Tuning a minibinder against a Rhodobacterales AAA family ATPase

A lone tryptophan, in a loop beside a proline, marks this site on an AAA family ATPase from Rhodobacterales. Hydrophobic side chains surround it, with charged ones farther out. Every structure and outcome described here was computed, and none was measured.

Target sequence: MATAPVIHIGGWPGVGKMTIGRIVAEKLGGRLIHNHLMLDAARAIYARNTPESVEMRGDVRNAILSHARRLPKEVPIVFTDALADEPAAVPLFQPTLDFAKSRNAQLHLFVLDASVQENQRRLREPGRIGGSKLTDPDVLAAIRSSEELFVPETAIVLDVTDLTAEAAAAVICQHVEQAHG

Starting binder, 66 residues: MMSEQAQLYLENRELRKRLERRMEQARAAGNEAALAVAARLYAVLYGEFDDHFFEESVEYVRRELQ

This is the structural model for those sequences.
């Protein structure tokens, strides 16, 4: 009996990674391990993006992955992140690769893209206001004009400009099911 | 007019590029200590886009580069 898939969803901030990832996890009967679990834990202790915060984010990630490895092999696992395409993304992404290998699971890689205009519209959605998430459209514009997304070699880039969160999640689930079929 | 947070993001990016050059120089010189320091500072600046608060990382790295 094969181990359930591991799914990774990358993409721009505010593009819908968490919402789409939650729906994917729900449809597959799995768990969502979103990147804010690590970011928020570290922020409770250390100032953002200090050496101590970076260390704690890694420690929390390791603890989460250690416990997630113990989940029944039938439970799919969905991860999210938002990485710039720089050499430093590779070692940051490596734990996801190692995790899927340690479970003997197929790893399905998706990167969400959208037009700058739609990304900015989504950034301002009410569910993001008042949280720790990026909501400043000027910051998003600076990111979009100066960076490229990290796209692992085998990742499917999914343009979600004209897709609802439900439709995007359905596309992801179809790809995962076809690969398992 | 660009917001204060967007200006801090662009400064973060400029510092990352400066540290990349320092890492290249340290690597070419075989200077492992300088490479480790530059890489650690780069890691403070390079993070997930979802971490939208940049002021502390920029200030920390500026101080370390003085």
């Amino acid at each position: 009996m094969a181990t359930a898939p591991v799914i990774h969803i990358g993409g721009w901030p505010g593009v819908g990674k968490m919402t789409i990832g939650r729906i994917v996890a729900e449809k597959l009967g799995g768990r969502l391990i979103h990147n804010h679990l690590m970011l928020d834990a570290a922020r409770a202790i250390y100032a953002r993006n200090t050496p101590e915060s970076v260390e704690m984010r890694g420690d929390v990630r390791n603890a989460i992955l250690s416990h997630a490895r113990r989940l029944p092999k039938e439970v799919p696992i969905v991860f999210t992140d938002a990485l710039a395409d720089e050499p430093a993304a590779v070692p940051l992404f490596q734990p996801t690769l190692d995790f899927a290998k340690s479970r003997n699971a197929q790893l399905h890689l998706f990167v969400l893209d959208a037009s700058v205009q739609e990304n900015q519209r989504r950034l301002r959605e009410p569910g993001r206001i008042g949280g720790s998430k990026l909501t400043d459209p000027d910051v998003l514009a600076a990111i979009r004009s100066s960076e490229e997304l990290f796209v692992p070699e085998t990742a499917i880039v999914l343009d979600v400009t004209d897709l609802t969160a439900e439709a995007a999640a359905a596309v992801i689930c179809q790809h995962v099911e076809q690969a398992h079929g | 007019m660009m917001s204060e947070q967007a200006q801090l993001y662009l400064e973060n990016r400029e510092l990352r590029k400066r540290l990349e050059r320092r890492m290249e120089q340290a690597r070419a010189a075989g200077n492992e200590a300088a490479l480790a320091v530059a890489a650690r500072l780069y890691a403070v600046l390079y993070g997930e886009f979802d971490d939208h608060f940049f002021e502390e990382s920029v200030e920390y790295v500026r101080r370390e580069l003085q």

Each step made substitutions in the binder and compared the variant with the running best, initially the starting design. Substituted residues always belong to the binder, and the partners they touch belong to the target.

Step 1. F49L and F53Y changed the binder's long loop, where Phe49 lay against the target's Trp12, Pro13, Ala82, Leu83, Ala84, Ile143 and Glu147, and Phe53 against Arg48. The variant ranked higher and became the running best. Leu49 kept the hydrophobic contacts and a backbone hydrogen bond to Ala82, while Tyr53 stayed on Arg48. Leucine may have fitted the pocket more comfortably, though neither substitution was tested alone.

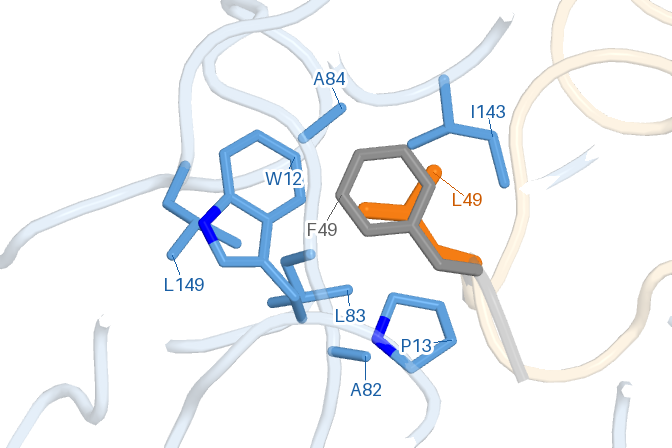
F49L beside target Trp12, Pro13 and Ile143, with the old side chain gray, the new one orange and target residues blue. Dashes in these pictures mark polar contacts in a single prediction; the discussion ignores those that don't recur across predictions.

Step 2. M2I replaced a methionine that grazed the target's Asp138, and R16Q a first-helix arginine salt-bridged to Glu86 and Glu147. This pair ranked lower. Ile2 remained peripheral, but Gln16 found no steady partner, suggesting that those acids favored a positive charge.

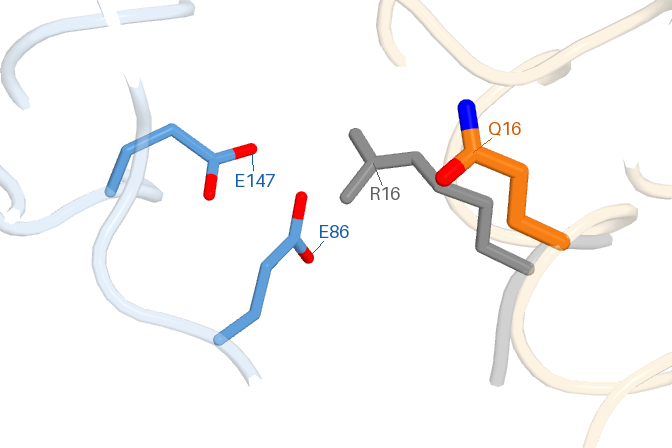
R16Q with target Glu86 and Glu147.

Step 3. S3R and Y60L altered opposite ends of the binder: Ser3 hydrogen-bonded to the target's Asp136 and Asp138, and Tyr60 rested on Pro51. The variant ranked far lower, and its placement was too uncertain to read contacts from. Arginine may have been too bulky for serine's close fit.

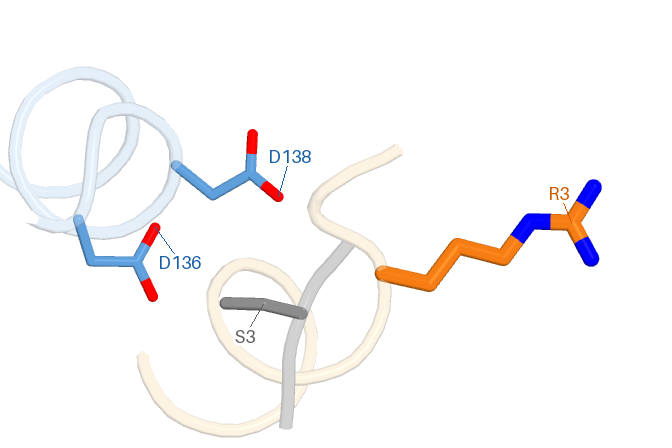
S3R, overlaid on the earlier pose, with target Asp136 and Asp138.

Step 4. R16M replaced the arginine bridging the target's Glu86 and Glu147, while Y53A trimmed the ring on Arg48. Together they were expected to hurt greatly. Ala53 still reached Arg48, but Met16 had no lasting contact. Lost charge pairing again seemed a likely contributor.

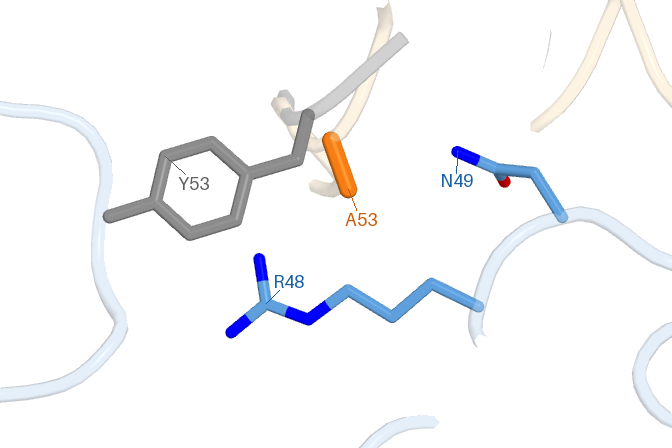
Y53A with target Arg48 and Asn49.

Step 5. D50Q came with Y53H. Binder Asp50 had paired with the target's Lys17 and hydrogen-bonded to Asn35, and Tyr53 had leaned on Arg48. The result ranked lower. His53 added a hydrogen bond to Arg48, but neutral Gln50 traded its partners for the backbone of Ala82, probably a poor exchange for a salt bridge.

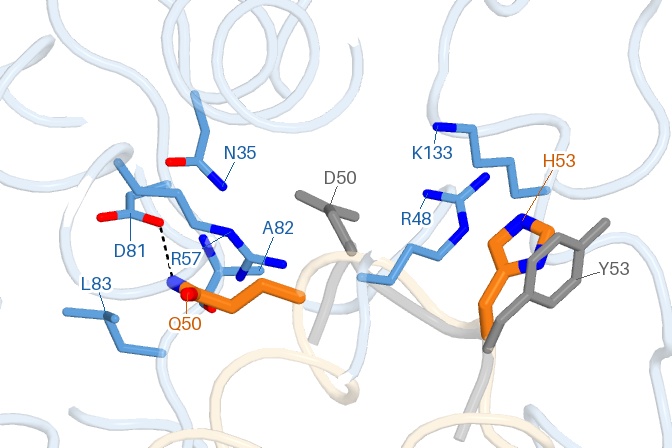
D50Q and Y53H with target Asn35, Arg48 and Ala82.

Step 6. E14R reversed a first-helix charge that had no steady partner, and F54Y added a hydroxyl to a third-helix ring touching the target's Val139. These substitutions were expected to help and were carried forward. Arg14 stayed off the target and Tyr54 only brushed it, although binder Tyr9 gained contact with Ser146. The contacts offered little explanation for the gain.

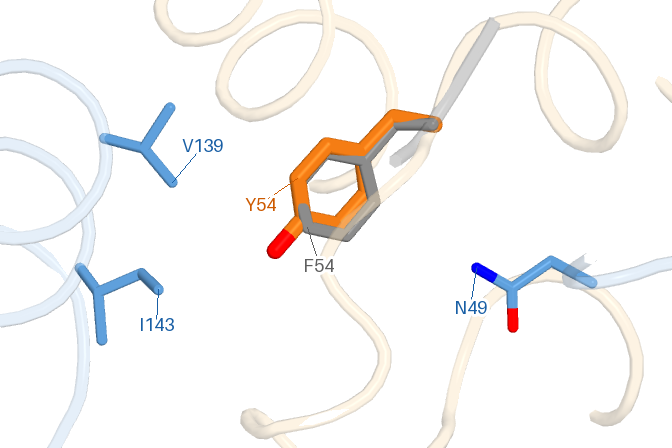
F54Y with target Asn49, Val139 and Ile143.

Step 7. Y9F removed a first-helix hydroxyl bonded to the target's Glu147, and L49N put an amide in the pocket by Trp12. The design ranked far lower. Phe9 kept most of its packing without the hydrogen bond, whereas Asn49 of the binder retained only the backbone link to Ala82. A polar group probably suited this greasy pocket poorly.

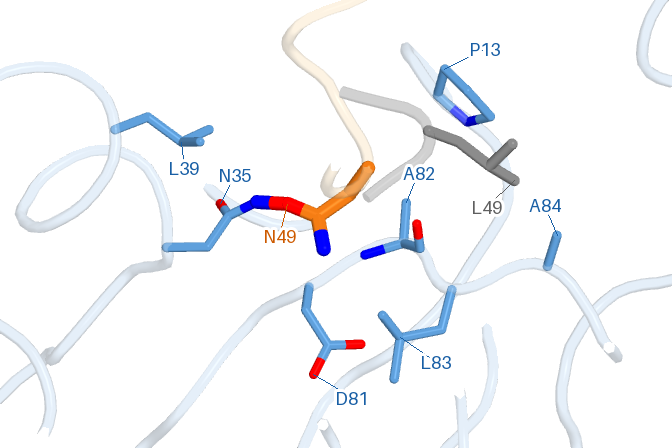
L49N with target Pro13, Ala82, Leu83 and Ala84.

Step 8. D51S replaced a loop aspartate salt-bridged to the target's Arg48 and Arg57, and E56R a third-helix glutamate touching Ala47. The combination was expected to hurt badly. Ser51 lost all steady contact and Arg56 merely skimmed the surface. Removing negative charge and adding positive charge likely worked against this arginine-rich patch.

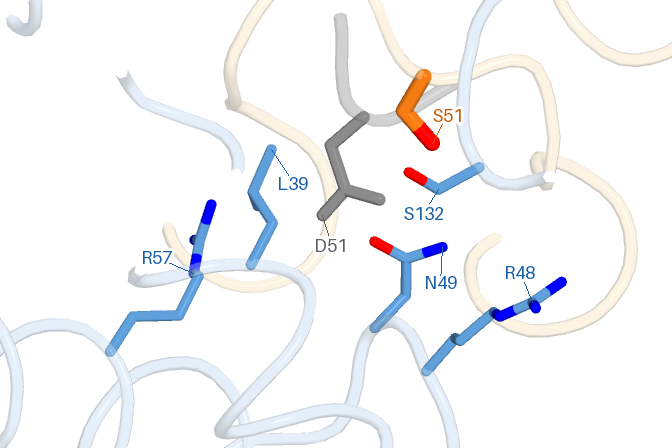
D51S with target Leu39, Arg48 and Arg57.

Step 9. Y9N and Y53E exchanged aromatic rings for polar groups. Tyr9 had covered the target's Ala142, Ile143, Ser146 and Glu147, and Tyr53 had lain on Arg48. The variant ranked far lower, with no reliable binding arrangement predicted. Lost ring packing was a plausible cause, but could not be pinned on either position.

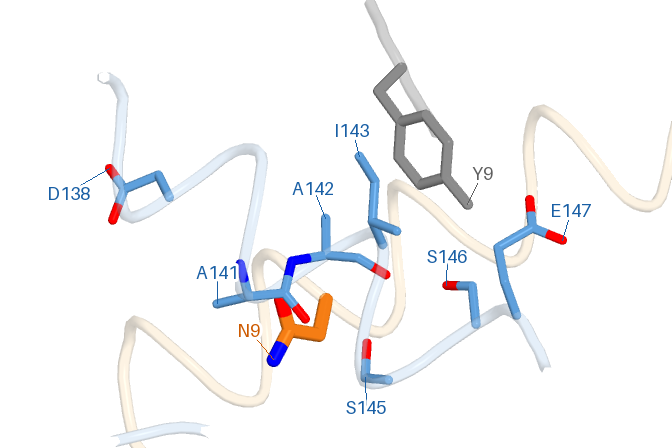
Y9N, overlaid on the earlier pose, with target Ala142, Ile143 and Glu147.

Step 10. Y46L shortened a loop residue that hydrogen-bonded to the target's Ala84 backbone and spread across Glu86, Ala88, Ala89 and Leu92; L49F restored the original ring beside Trp12. This ranked far below the running best. Phe49 recovered its former contacts, but Leu46 reached only Ala88, making the loss of tyrosine's breadth and hydroxyl the likelier problem.

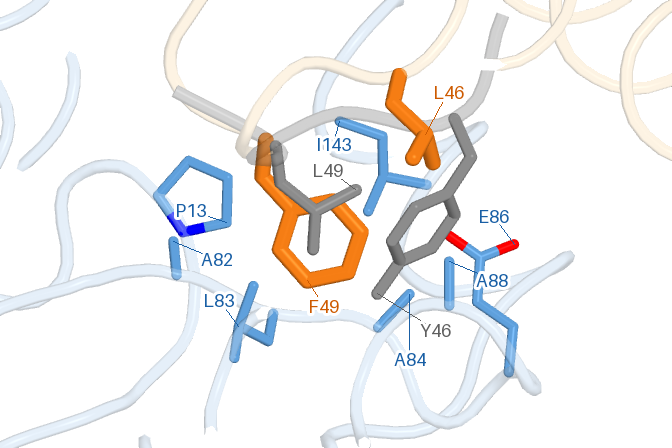
L49F and Y46L with target Pro13, Ala84, Glu86 and Ala88.

Step 11. A6G removed a methyl group resting on the target's Asp138 and Val139, and A43M enlarged a second-helix residue that just reached Val54. A large drop in rank followed. Met43 found Leu92, while Gly6 barely met the surface. Glycine may also have loosened the first helix, or methionine crowded its surroundings.

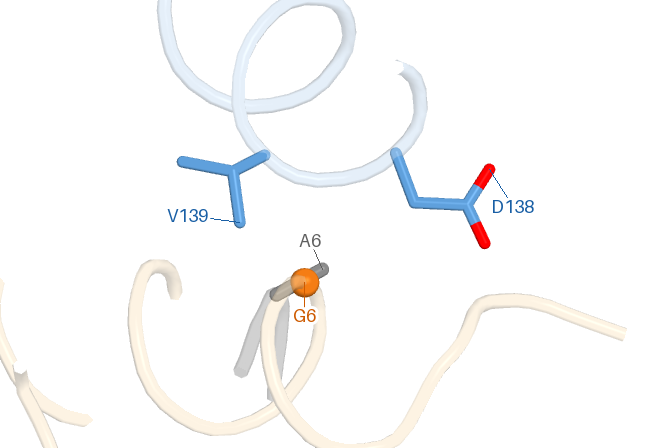
A6G with target Asp138 and Val139.

Step 12. S3W replaced the serine bonded to the target's Asp136 and Asp138, and L49D put a charge in place of the leucine by Trp12. They were expected to hurt severely. Trp3 made no steady contact, and Asp49 gave up the pocket to pair with the target's Lys17. That salt bridge apparently could not repay the lost packing and hydrogen bonds.

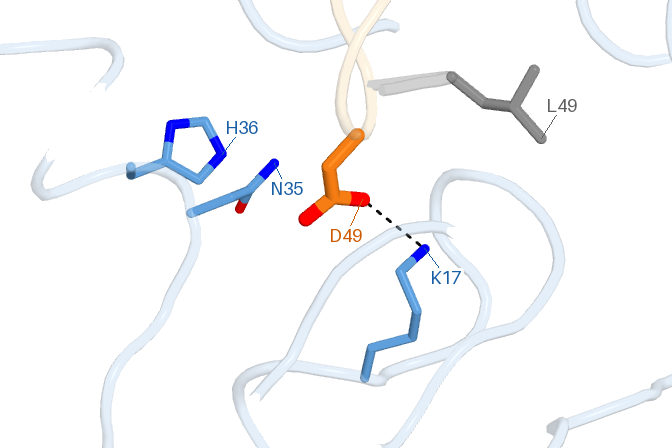
L49D, with the old binder overlaid on the new pose, beside target Lys17, Asn35 and His36.

Step 13. Q5M changed a first-helix glutamine skirting the target's Asp136 and Val139, and L49Y replaced the pocket leucine against Trp12 and Ile143. The variant ranked much lower. Yet Met5 settled on Val139 and Tyr49 kept leucine's partners, so those contacts did not explain the fall. Burying a hydroxyl may have been costly.

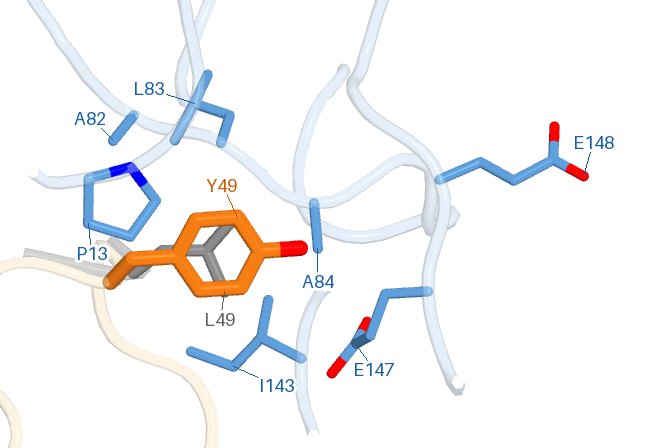
L49Y with target Pro13, Ala82, Ala84 and Ile143.

Step 14. V44I and D50E each added a carbon: Val44, in the second helix, touched the target's Pro51, and Asp50 engaged Lys17, Asn35 and His36. The pair was expected to hurt. Ile44 stayed on Pro51, but Glu50 left Lys17 and Asn35 for a salt bridge with Arg128. Side-chain length seemed to matter here as well as charge.

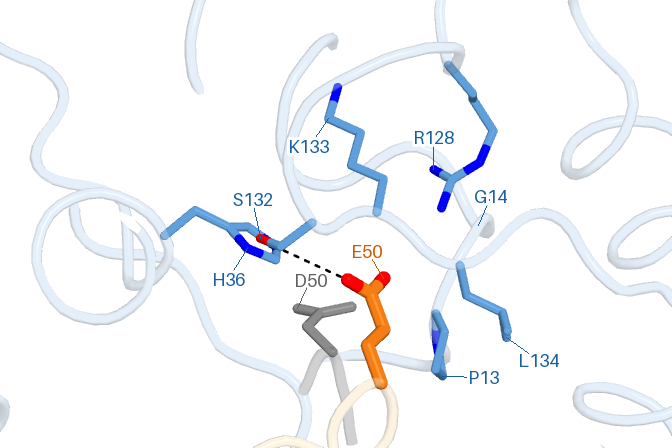
D50E with target His36, Arg128, Lys133 and Leu134.

Step 15. H52R replaced a loop histidine on the target's Lys133 and Leu134, and Y60A removed the ring on Pro51. The rank was essentially unchanged, and the running best stood. Arg52 hydrogen-bonded to the backbone of Gly131 and Ser132, while Ala60 lost contact. Either both changes were tolerated or their effects cancelled.

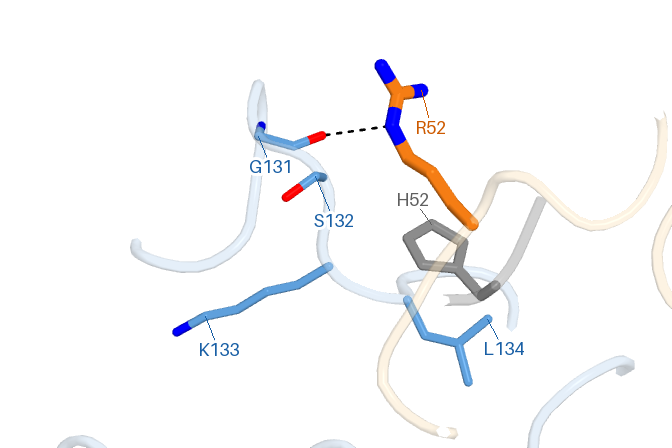
H52R with target Gly131, Ser132, Lys133 and Leu134.

Step 16. M2K and Y60K placed lysines where Met2 had grazed the target's Asp138 and Tyr60 had covered Pro51. The design ranked far lower and could not be placed with confidence. Since the Ala60 variant had held its rank, losing the ring seemed an incomplete explanation, and the cause remained unclear.

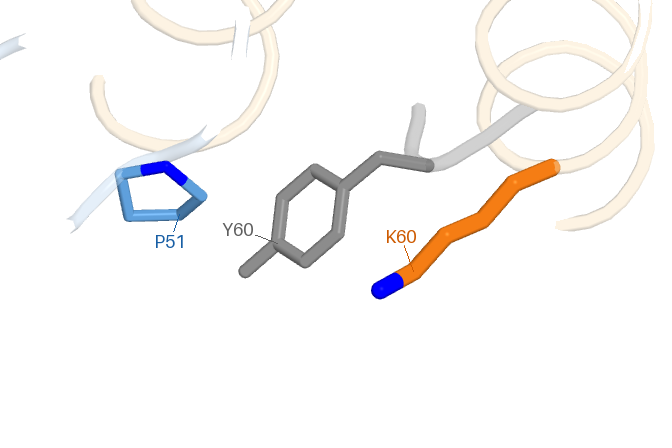
Y60K with target Pro51.

Step 17. L45A trimmed a second-helix leucine with no steady partner, and E48G removed a loop glutamate that hydrogen-bonded to the target's Asn35 and pressed against Asp81. The variant ranked higher and became the running best. Ala45 stayed clear of the target, and Gly48 lightly touched Ala82 and Leu83. Relief of repulsion from Asp81, or a more flexible loop, may have outweighed the lost bond, though L45A could also have contributed.

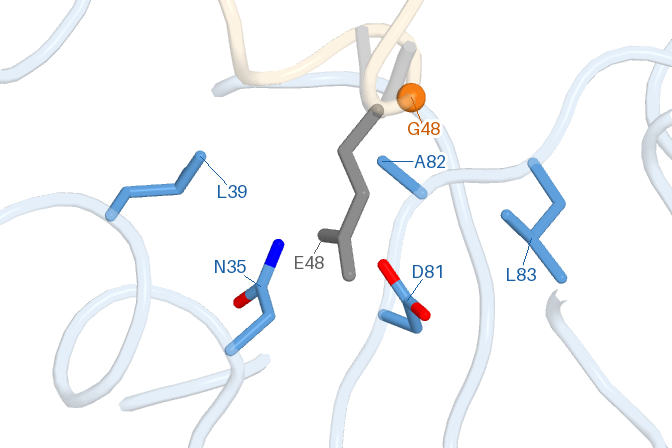
E48G with target Asn35, Asp81, Ala82 and Leu83.

Step 18. Y42W enlarged a second-helix ring hydrogen-bonded to the target's Glu86, and Y53D replaced one now resting on Arg43 and bonded to the Ser132 backbone. These were expected to hurt. Trp42 spread over Ala88, Ala89 and Leu92 but lost the bond, binder Tyr46 lost packing, and Asp53 shifted to Arg48 and Asn49. The larger ring may have displaced its neighbor.

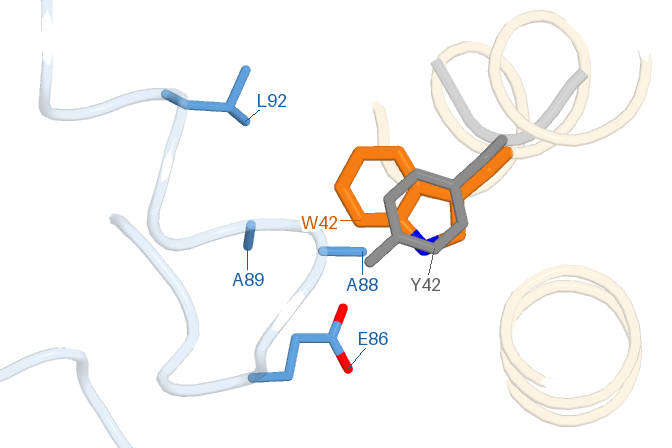
Y42W with target Glu86, Ala88, Ala89 and Leu92.

The best design came from step 17 and carried E14R, L45A, E48G, F49L, F53Y and F54Y. It ranked far higher than the start, with a confidently predicted interface.

Final binder: MMSEQAQLYLENRRLRKRLERRMEQARAAGNEAALAVAARLYAVAYGGLDDHYYEESVEYVRRELQ

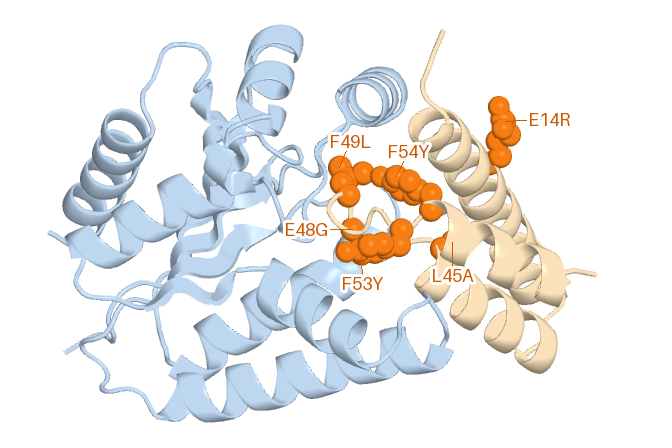
The final complex, with the target pale blue, the binder pale orange and side chains differing from the start as orange spheres.

Because substitutions came in pairs, the lessons for single positions remained inferences. The predictions favored leucine at binder position 49, in the pocket by the target's Trp12, and a short acid at 50 facing Lys17. They also favored an acid at 51 near the target's Arg57 and arginine at 16 between Glu86 and Glu147. Tyrosines at binder positions 9, 42, 46 and 53 combined packing with hydrogen bonds, while small Ser3 and Ala6 suited the target's surface around Asp138. The predictions argued against polar or charged groups at binder position 49, bulk at 3, loss of the charges at 16, 50 and 51, and, more tentatively, an acid at 48 beside the target's Asp81.